The target is the bacterial Pathogenesis-related protein 1, or possibly one domain of it: MHLIRTVAATALLAAFHAGGAQESATPVVPSQTGSKISQKEAQQALDFQNAKRNDVGAPPLQWSADLAADAQAWAEHLAHDKKCQLEHKTDNSHGENLFGGTGAFYTALSASQSWYSEIKAYNGGDAITPGNAAAIGHYTQMVWKNTQKVGMGQASCGGLRGAMVIVAEYDPHGNVLGEKPY

The starting design is a 72-residue minibinder: MKRPKKYEVYLDGELIFRYDRKKGEFEAGLGDFIVKDDKKFKKFKKKAQKIIKKMQKKVLKEIEEEELEELK

Predicted starting complex, target first:
């Protein structure tokens, strides 16, 4: 047995003693998320989005309970007043991603993975243009380097298969036509 | 009734709406954008939104009908 294993364990303990780095490196969703999305679910979605932002060198997002409350109100509007038809808010002060689905248990993570799947259509280094906006616009908002905060909400329309919507609000607004996400 | 397993709708070569009946997922197809006086994009967005609205309504109605058939 090598004495190196004992020294490595001590070094690992010292690295984890800098626990403030662990907290500062991974933004934490507050216990009150601001929406009907649980803290655990919101944290999973935030971690996913921030992992993908890290892949492209974008700073991590912070969770915002105020944005989550806005997202929740819009999700409830879409579910209650629009029968889960997706429609962006007319107030364009925040970036907004929408997800709709039926027949499964959808979560904030599910929505984030669906938005991320648009990376398949993204040619690295491209700006957002009229020609690509439909194919990549959910992905580019999610990884938009100057965006600092996200909040998410969800609502169900009911039924046996349960149609539901999931909304994310981003601040500052990404997806400036003619600009690059990173 | 033999409904397609997937809907994929294109406008001017761009995918603007998809629905996978097996997955049950659908999206608006357009992100939210800050647009500075781009008339071509405003026209595209307006056309796309009309098509997306019709397709979402169609899909949601089909889902409702499928749920009713399952109750029988």
């Amino acid at each position: 047995m090598h004495l190196i294993r004992t020294v490595a364990a001590t070094a690992l303990l010292a690295a984890f003693h800098a626990g403030g780095a662990q907290e500062s490196a991974t933004p934490v969703v507050p216990s009150q998320t601001g929406s009907k999305i649980s803290q655990k679910e919101a944290q999973q979605a935030l971690d996913f989005q921030n992992a993908k932002r890290n892949d492209v060198g974008a700073p991590p997002l912070q969770w915002s309970a105020d944005l989550a409350a806005d997202a929740q109100a819009w999700a409830e509007h879409l579910a209650h007043d629009k029968k889960c038809q997706l429609e962006h808010k007319t107030d364009n002060s925040h970036g907004e991603n929408l997800f709709g689905g039926t027949g499964a248990f959808y979560t904030a993570l599910s929505a984030s993975q669906s938005w991320y799947s648009e990376i398949k259509a993204y040619n690295g280094g491209d700006a957002i243009t009229p020609g690509n906006a439909a194919a990549i616009g959910h992905y580019t908002q999610m990884v938009w380097k100057n965006t600092q905060k996200v909040g998410m909400g969800q609502a169900s329309c009911g039924g046996l298969r349960g149609a539901m919507v999931i909304v994310a609000e981003y601040d500052p607004h990404g997806n400036v036509l003619g600009e690059k996400p990173y | 009734m033999k409904r397609p397993k997937k809907y994929e709708v294109y406008l001017d070569g761009e995918l603007i709406f998809r629905y996978d009946r097996k997955k049950g997922e659908f999206e608006a197809g357009l992100g939210d954008f800050i647009v500075k006086d781009d008339k071509k994009f405003k026209k595209f967005k307006k056309k796309a939104q009309k098509i997306i609205k019709k397709m979402q309504k169609k899909v949601l109605k089909e889902i409702e009908e499928e749920e009713l058939e399952e109750l029988k």

The site spans the target's strand at G95–T102, helical residues at A133–H138, and neighboring loops that include Q85–H88, P130–N132, R161 and H173–L177. The binder meets it mainly with a long loop and a helix. All structures and binding effects here are computed from modelled interfaces, and none is measured. Each mutant is compared with the reference, the best design so far, which is initially the starting design.

What does D38M do? Binder D38 lies in a loop and packs against target L177.

Result: The mutant comes out far behind in the prediction, and the model cannot place it reliably. Methionine might seem a natural partner for leucine, so this contact does not explain the loss.

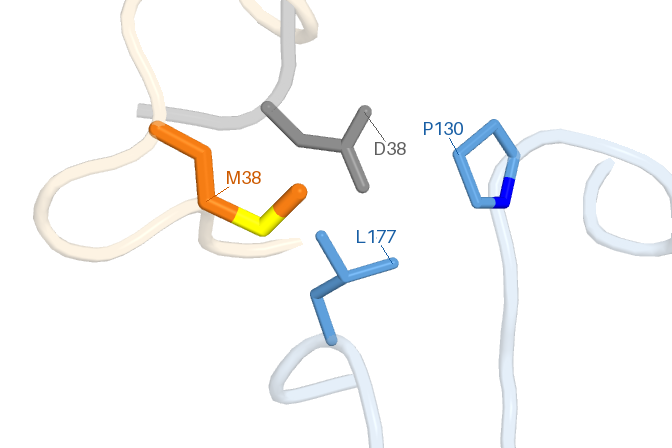
D38M near target P130 and L177, with the old side chain gray, the new one orange and target residues blue. Each close-up shows one of several predicted models, with close polar atoms joined by dashes; the text counts only contacts that most of the models share.

What happens with F26Q? In the binder's loop, F26 rests on target L86, G100 and G101, and shares a backbone hydrogen bond with G100.

Result: Binding is predicted to weaken greatly, and no dependable complex emerges. A polar amide is probably a poor cover for this leucine and glycine surface.

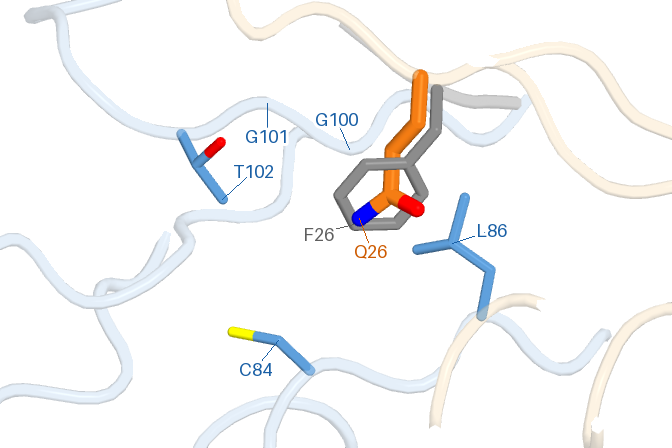
F26Q with target C84, L86 and G100–T102.

How does R18K/D32E/E67D fare? Binder R18, on a strand, only grazes target S114 and S117. Loop residue D32 lies against target H88, E96 and H173, and its backbone bonds to N175. On the binder's helix, E67 contacts target L160 and R161.

Result: This mutant is less likely to bind, by the model, and its placement is uncertain. Every charge is conserved, so side-chain length or shape may matter, though we cannot say at which position.

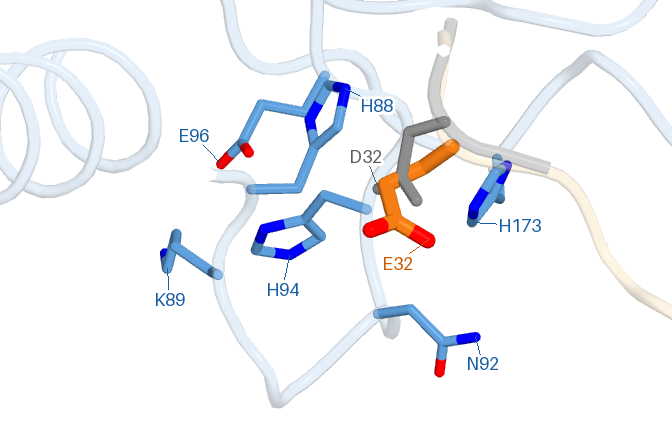
D32E with target H88, N92, E96 and H173.

What about E14Q? Binder E14 sits on the second strand and touches target G131.

Result: The substitution is predicted to improve binding greatly, and the mutant becomes the reference. Q14 hydrogen-bonds to the backbone of target P130, G131, A133 and A134, although binder K53 loses its bond to target Q85. The likely reason is that an amide can donate hydrogen bonds to backbone carbonyls, which a charged carboxylate cannot.

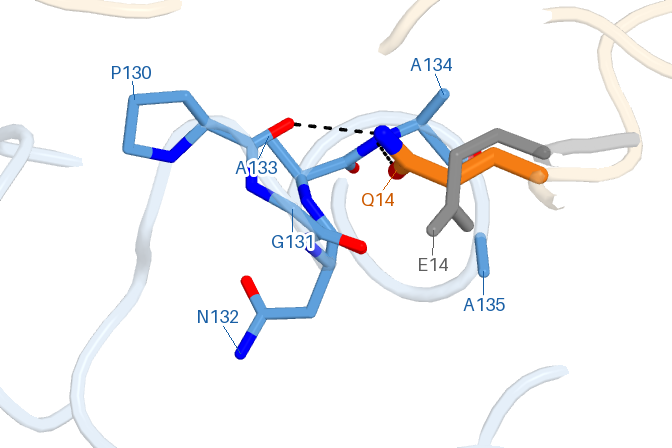
E14Q beside target P130–A135.

What follows from Q14W/F33W/K57Y? Binder Q14 makes the bonds just described. Loop residue F33 packs among target I128, A133, G137 and N175, with a backbone bond to N92, while the binder's helical K57 leans on target Q85.

Result: The prediction puts this mutant far behind, without a trustworthy pose. Losing the amide at 14 or crowding position 33 could each contribute, but the effects cannot be separated.

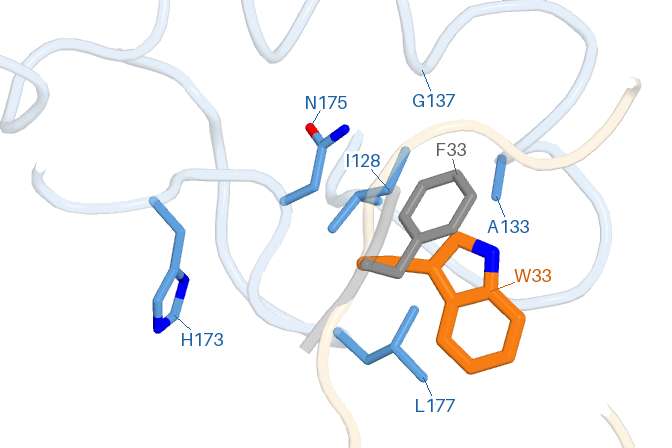
F33W with target I128, A133, G137, N175 and L177.

What does G29R do? Binder G29, in the loop, makes only glancing contact with target H138.

Result: Here the substitution is predicted to be strongly deleterious, and the model finds no convincing arrangement. Glycine allows unusual backbone angles, and this version of the loop may not accommodate arginine in its place.

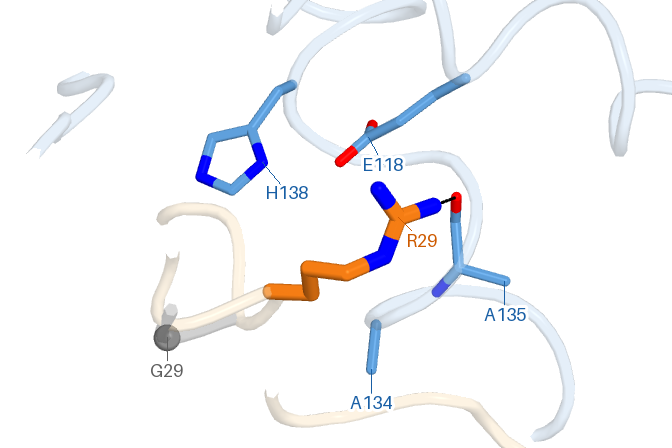
G29R near target E118, A134, A135 and H138.

How about F26M/F33H/E70L? Binder F26 covers target L86 and G100, and binder F33 sits against target I128, A133, G137 and N175. Binder E70, on the helix, forms a salt bridge with target R161.

Result: By the model, binding is much less likely, and the pose is unresolved. The mutant replaces two phenyl rings and removes a charge partner for target R161, and any of these could matter.

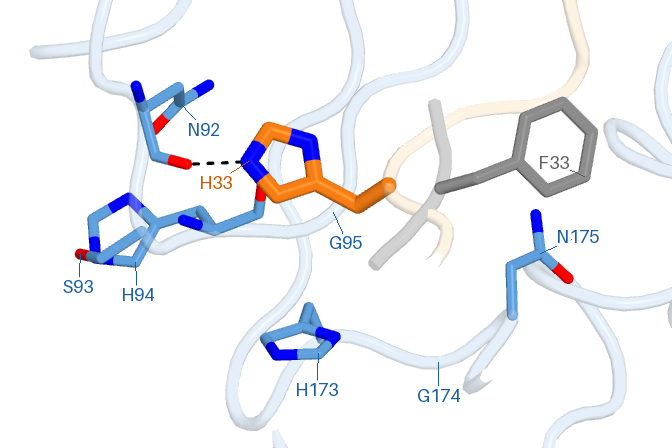
F33H with target N92–G95 and H173–N175.

What happens with E25I/F26I/G29R? Binder E25 packs on target F99 and Y106, with a backbone bond to Y106. Binder F26 lies on target L86 and G100, and binder G29 skims target H138.

Result: The combination comes out ahead in the prediction and becomes the reference. Binder I25 still packs on target F99 and Y106, and I26 keeps the backbone bond to target G100 while giving up the ring's packing. Binder R29 forms a salt bridge with target E118 and bonds to the backbone of A135.

Since G29R alone is predicted to weaken binding, its effect evidently depends on its neighbors. The isoleucines favor an extended backbone and may position the loop to accept arginine, but no single substitution can take the credit.

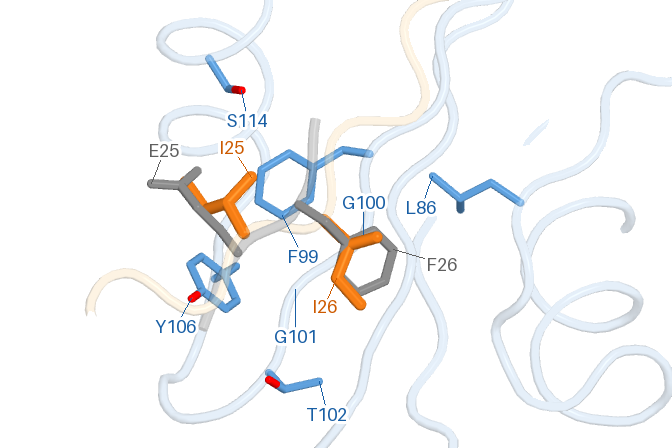
E25I and F26I with target L86, F99–T102 and Y106.

What about L30I/F33L/E67D? The backbone of binder L30 bonds to target H88. Binder F33 touches target I128, A133, G137, N175 and N92, and binder E67 rests against target R161.

Result: Predicted binding is sharply impaired. Binder I30 keeps its bond and D67 gains a salt bridge with target R161, but L33 reaches only target I128 and A133. Binder Q14 also loses its bond to target A133. The smaller side chain at 33 is a plausible cause, though it is not isolated.

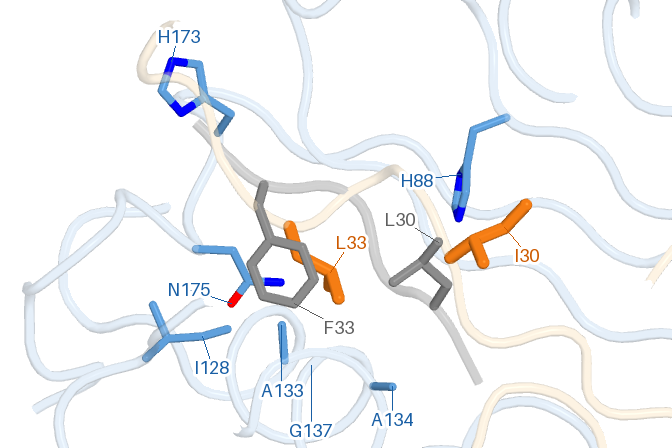
F33L and L30I with target H88, I128, A133, G137 and N175.

What does Q56Y do? From the binder's helix, Q56 packs on target Q85 and L86 and hydrogen-bonds to the backbone of L86.

Result: The mutant falls far behind in the prediction, with no reliable pose. Tyrosine probably cannot put its hydroxyl where glutamine puts its amide.

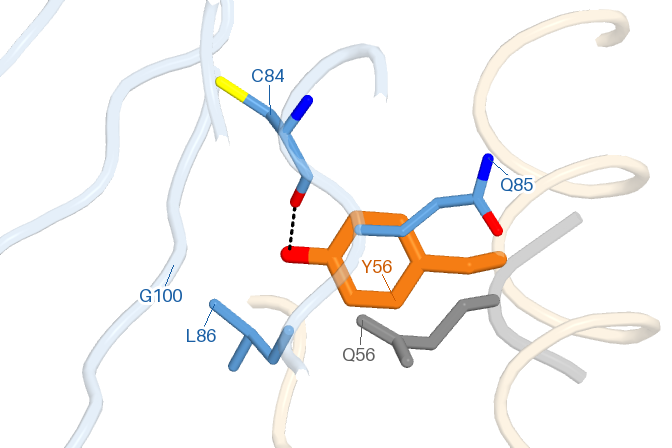
Q56Y with target C84, Q85, L86 and G100.

How does D32Y fare? Binder D32 packs on target H88, E96 and H173, with its negative charge close to that of E96.

Result: The change is predicted to impair binding. Binder Y32 keeps the backbone bond to target N175 and adds a bond to N92, but no longer touches H173. Removing a like-charge pairing is not enough here, perhaps because the compact aspartate fits better between the histidines.

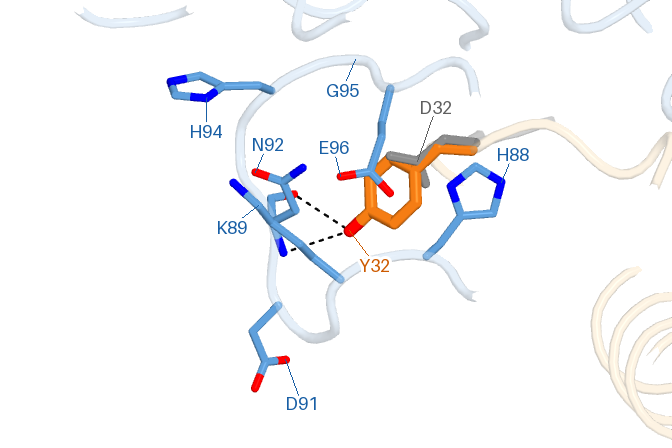
D32Y with target H88, N92, H94 and E96.

What follows from I26T/F41M/K57T? Binder I26 pairs its backbone with target G100. On the binder's helix, F41 covers target P130, A133 and L177, and K57 touches target Q85.

Result: The model rates this mutant much less likely to bind and cannot settle its position. Added polarity at 26 or the missing ring at 41 may be responsible, and the shorter side chain at 57 cannot be excluded.

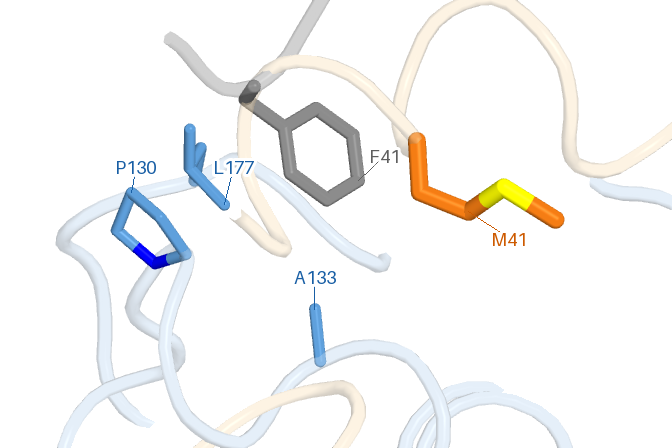
F41M, overlaid on the reference pose, with target P130, A133 and L177.

What happens with F44R? Binder F44, also helical, packs against target A134.

Result: This substitution is predicted to be deleterious. Binder R44 finds no lasting partner on the target, and Q14 loses its bond to target A133. Although binder R29 now touches target A134, a flexible, charged side chain at 44 seems a poor replacement for the nonpolar ring.

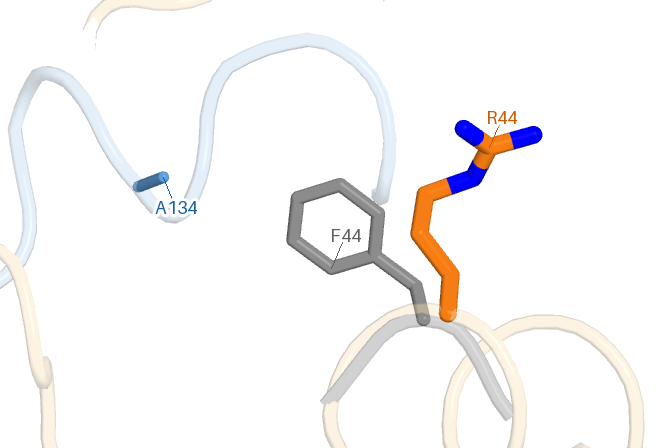
F44R beside target A134.

What about A28M/K45Q/I63F? In the binder's loop, A28 touches target L86. On its helix, K45 has no persistent target contact, and I63 packs on target T102 and R161.

Result: Together these are predicted to strengthen binding, and the mutant becomes the reference. Binder M28 reaches target H88 as well as L86, F63 lies across target T102, G103 and G162, and Q45 stays out of contact. Binder Y19 and G24 gain hydrogen bonds to target T102, while Q14 loses those to G131 and A133. Broader nonpolar packing is a reasonable explanation, but the individual contributions are unknown.

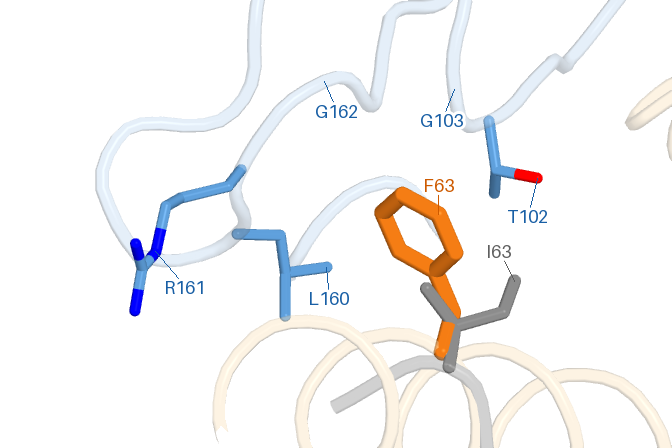
I63F with target T102, G103 and L160–G162.

How does G31Q/I34W/E64N fare? Binder G31 scarcely meets target H88, and E64 has no stable target contact. In the binder's loop, I34 packs on target H173 and V176 and forms backbone hydrogen bonds with N175 and L177.

Result: A large loss of binding is predicted. Binder Q31 gains bonds to target N97, G137 and H138, and W34 contacts target N92–H94 and H173. However, the backbone pairing with target N175 and L177 disappears, as do binder D32's bonds to target E96 and H173. The new contacts apparently do not repay that disruption.

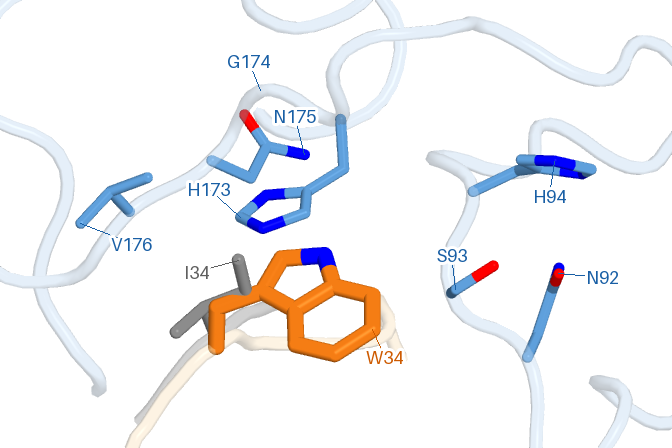
I34W with target N92–H94 and H173–V176.

What does Q56Y do in the present reference? Binder Q56 still packs on target Q85 and L86 and bonds to the L86 backbone.

Result: It again comes out far behind in the prediction. Binder Y56 touches only target Q85, and binder K57 loses its contact with that residue. Both tests support the inference that glutamine's fit against target L86 matters.

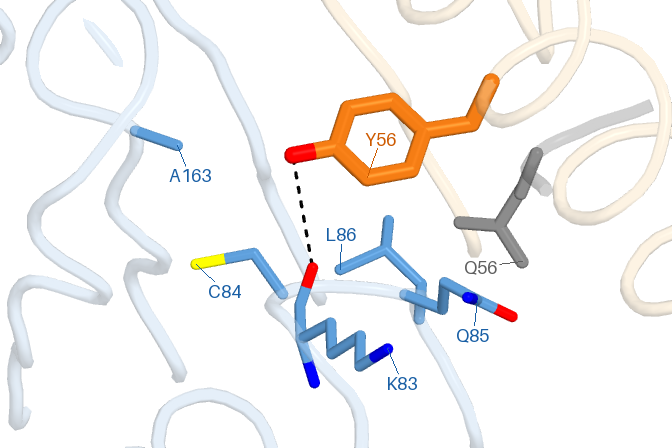
Q56Y with target K83–L86 and A163.

The best design overall carries E14Q/E25I/F26I/A28M/G29R/K45Q/I63F and comes out far ahead of the start in the prediction, with a confidently modelled interface: MKRPKKYEVYLDGQLIFRYDRKKGIIEMRLGDFIVKDDKKFKKFQKKAQKIIKKMQKKVLKEFEEEELEELK

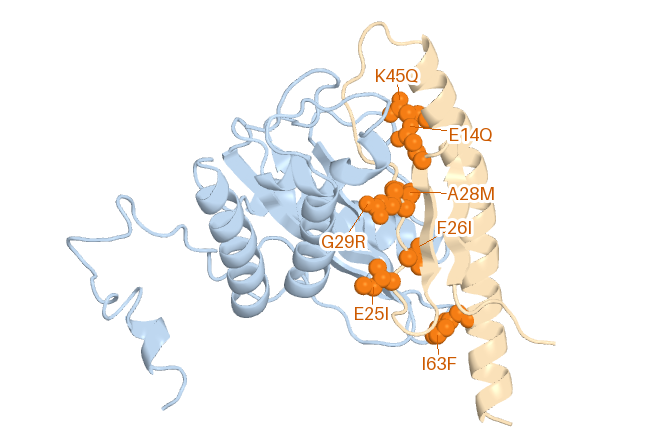
The whole final complex, with the target pale blue, the binder pale orange and side chains that differ from the start as orange spheres.

What, then, does this target want? The predictions favor a binder loop that pairs its backbone with the target's at two places: binder 24 and 26 with target T102 and G100, and binder 34 with target N175 and L177. They also favor glutamine at binder 14 and 56, where an amide can bond to exposed target backbone near P130 and at L86.

Around these bonds, the favored packing is nonpolar. Binder F33 and F41 cover the target's I128, P130, A133 and L177 surface, although their substitutions are tested only in combinations. Binder I25, I26, M28 and F63 line the target's strand and adjoining loops, and are likewise supported only as groups. Arginine at binder 29 is favored only alongside the two isoleucines, and in the final model it bonds to the backbone of target A134 and A135.

The predictions argue against glutamine at binder 26, tyrosine at 32 or 56, methionine at 38 and arginine at 44. They also caution against adding bulky side chains to the loop when the new contacts come at the cost of its backbone pairing with the target.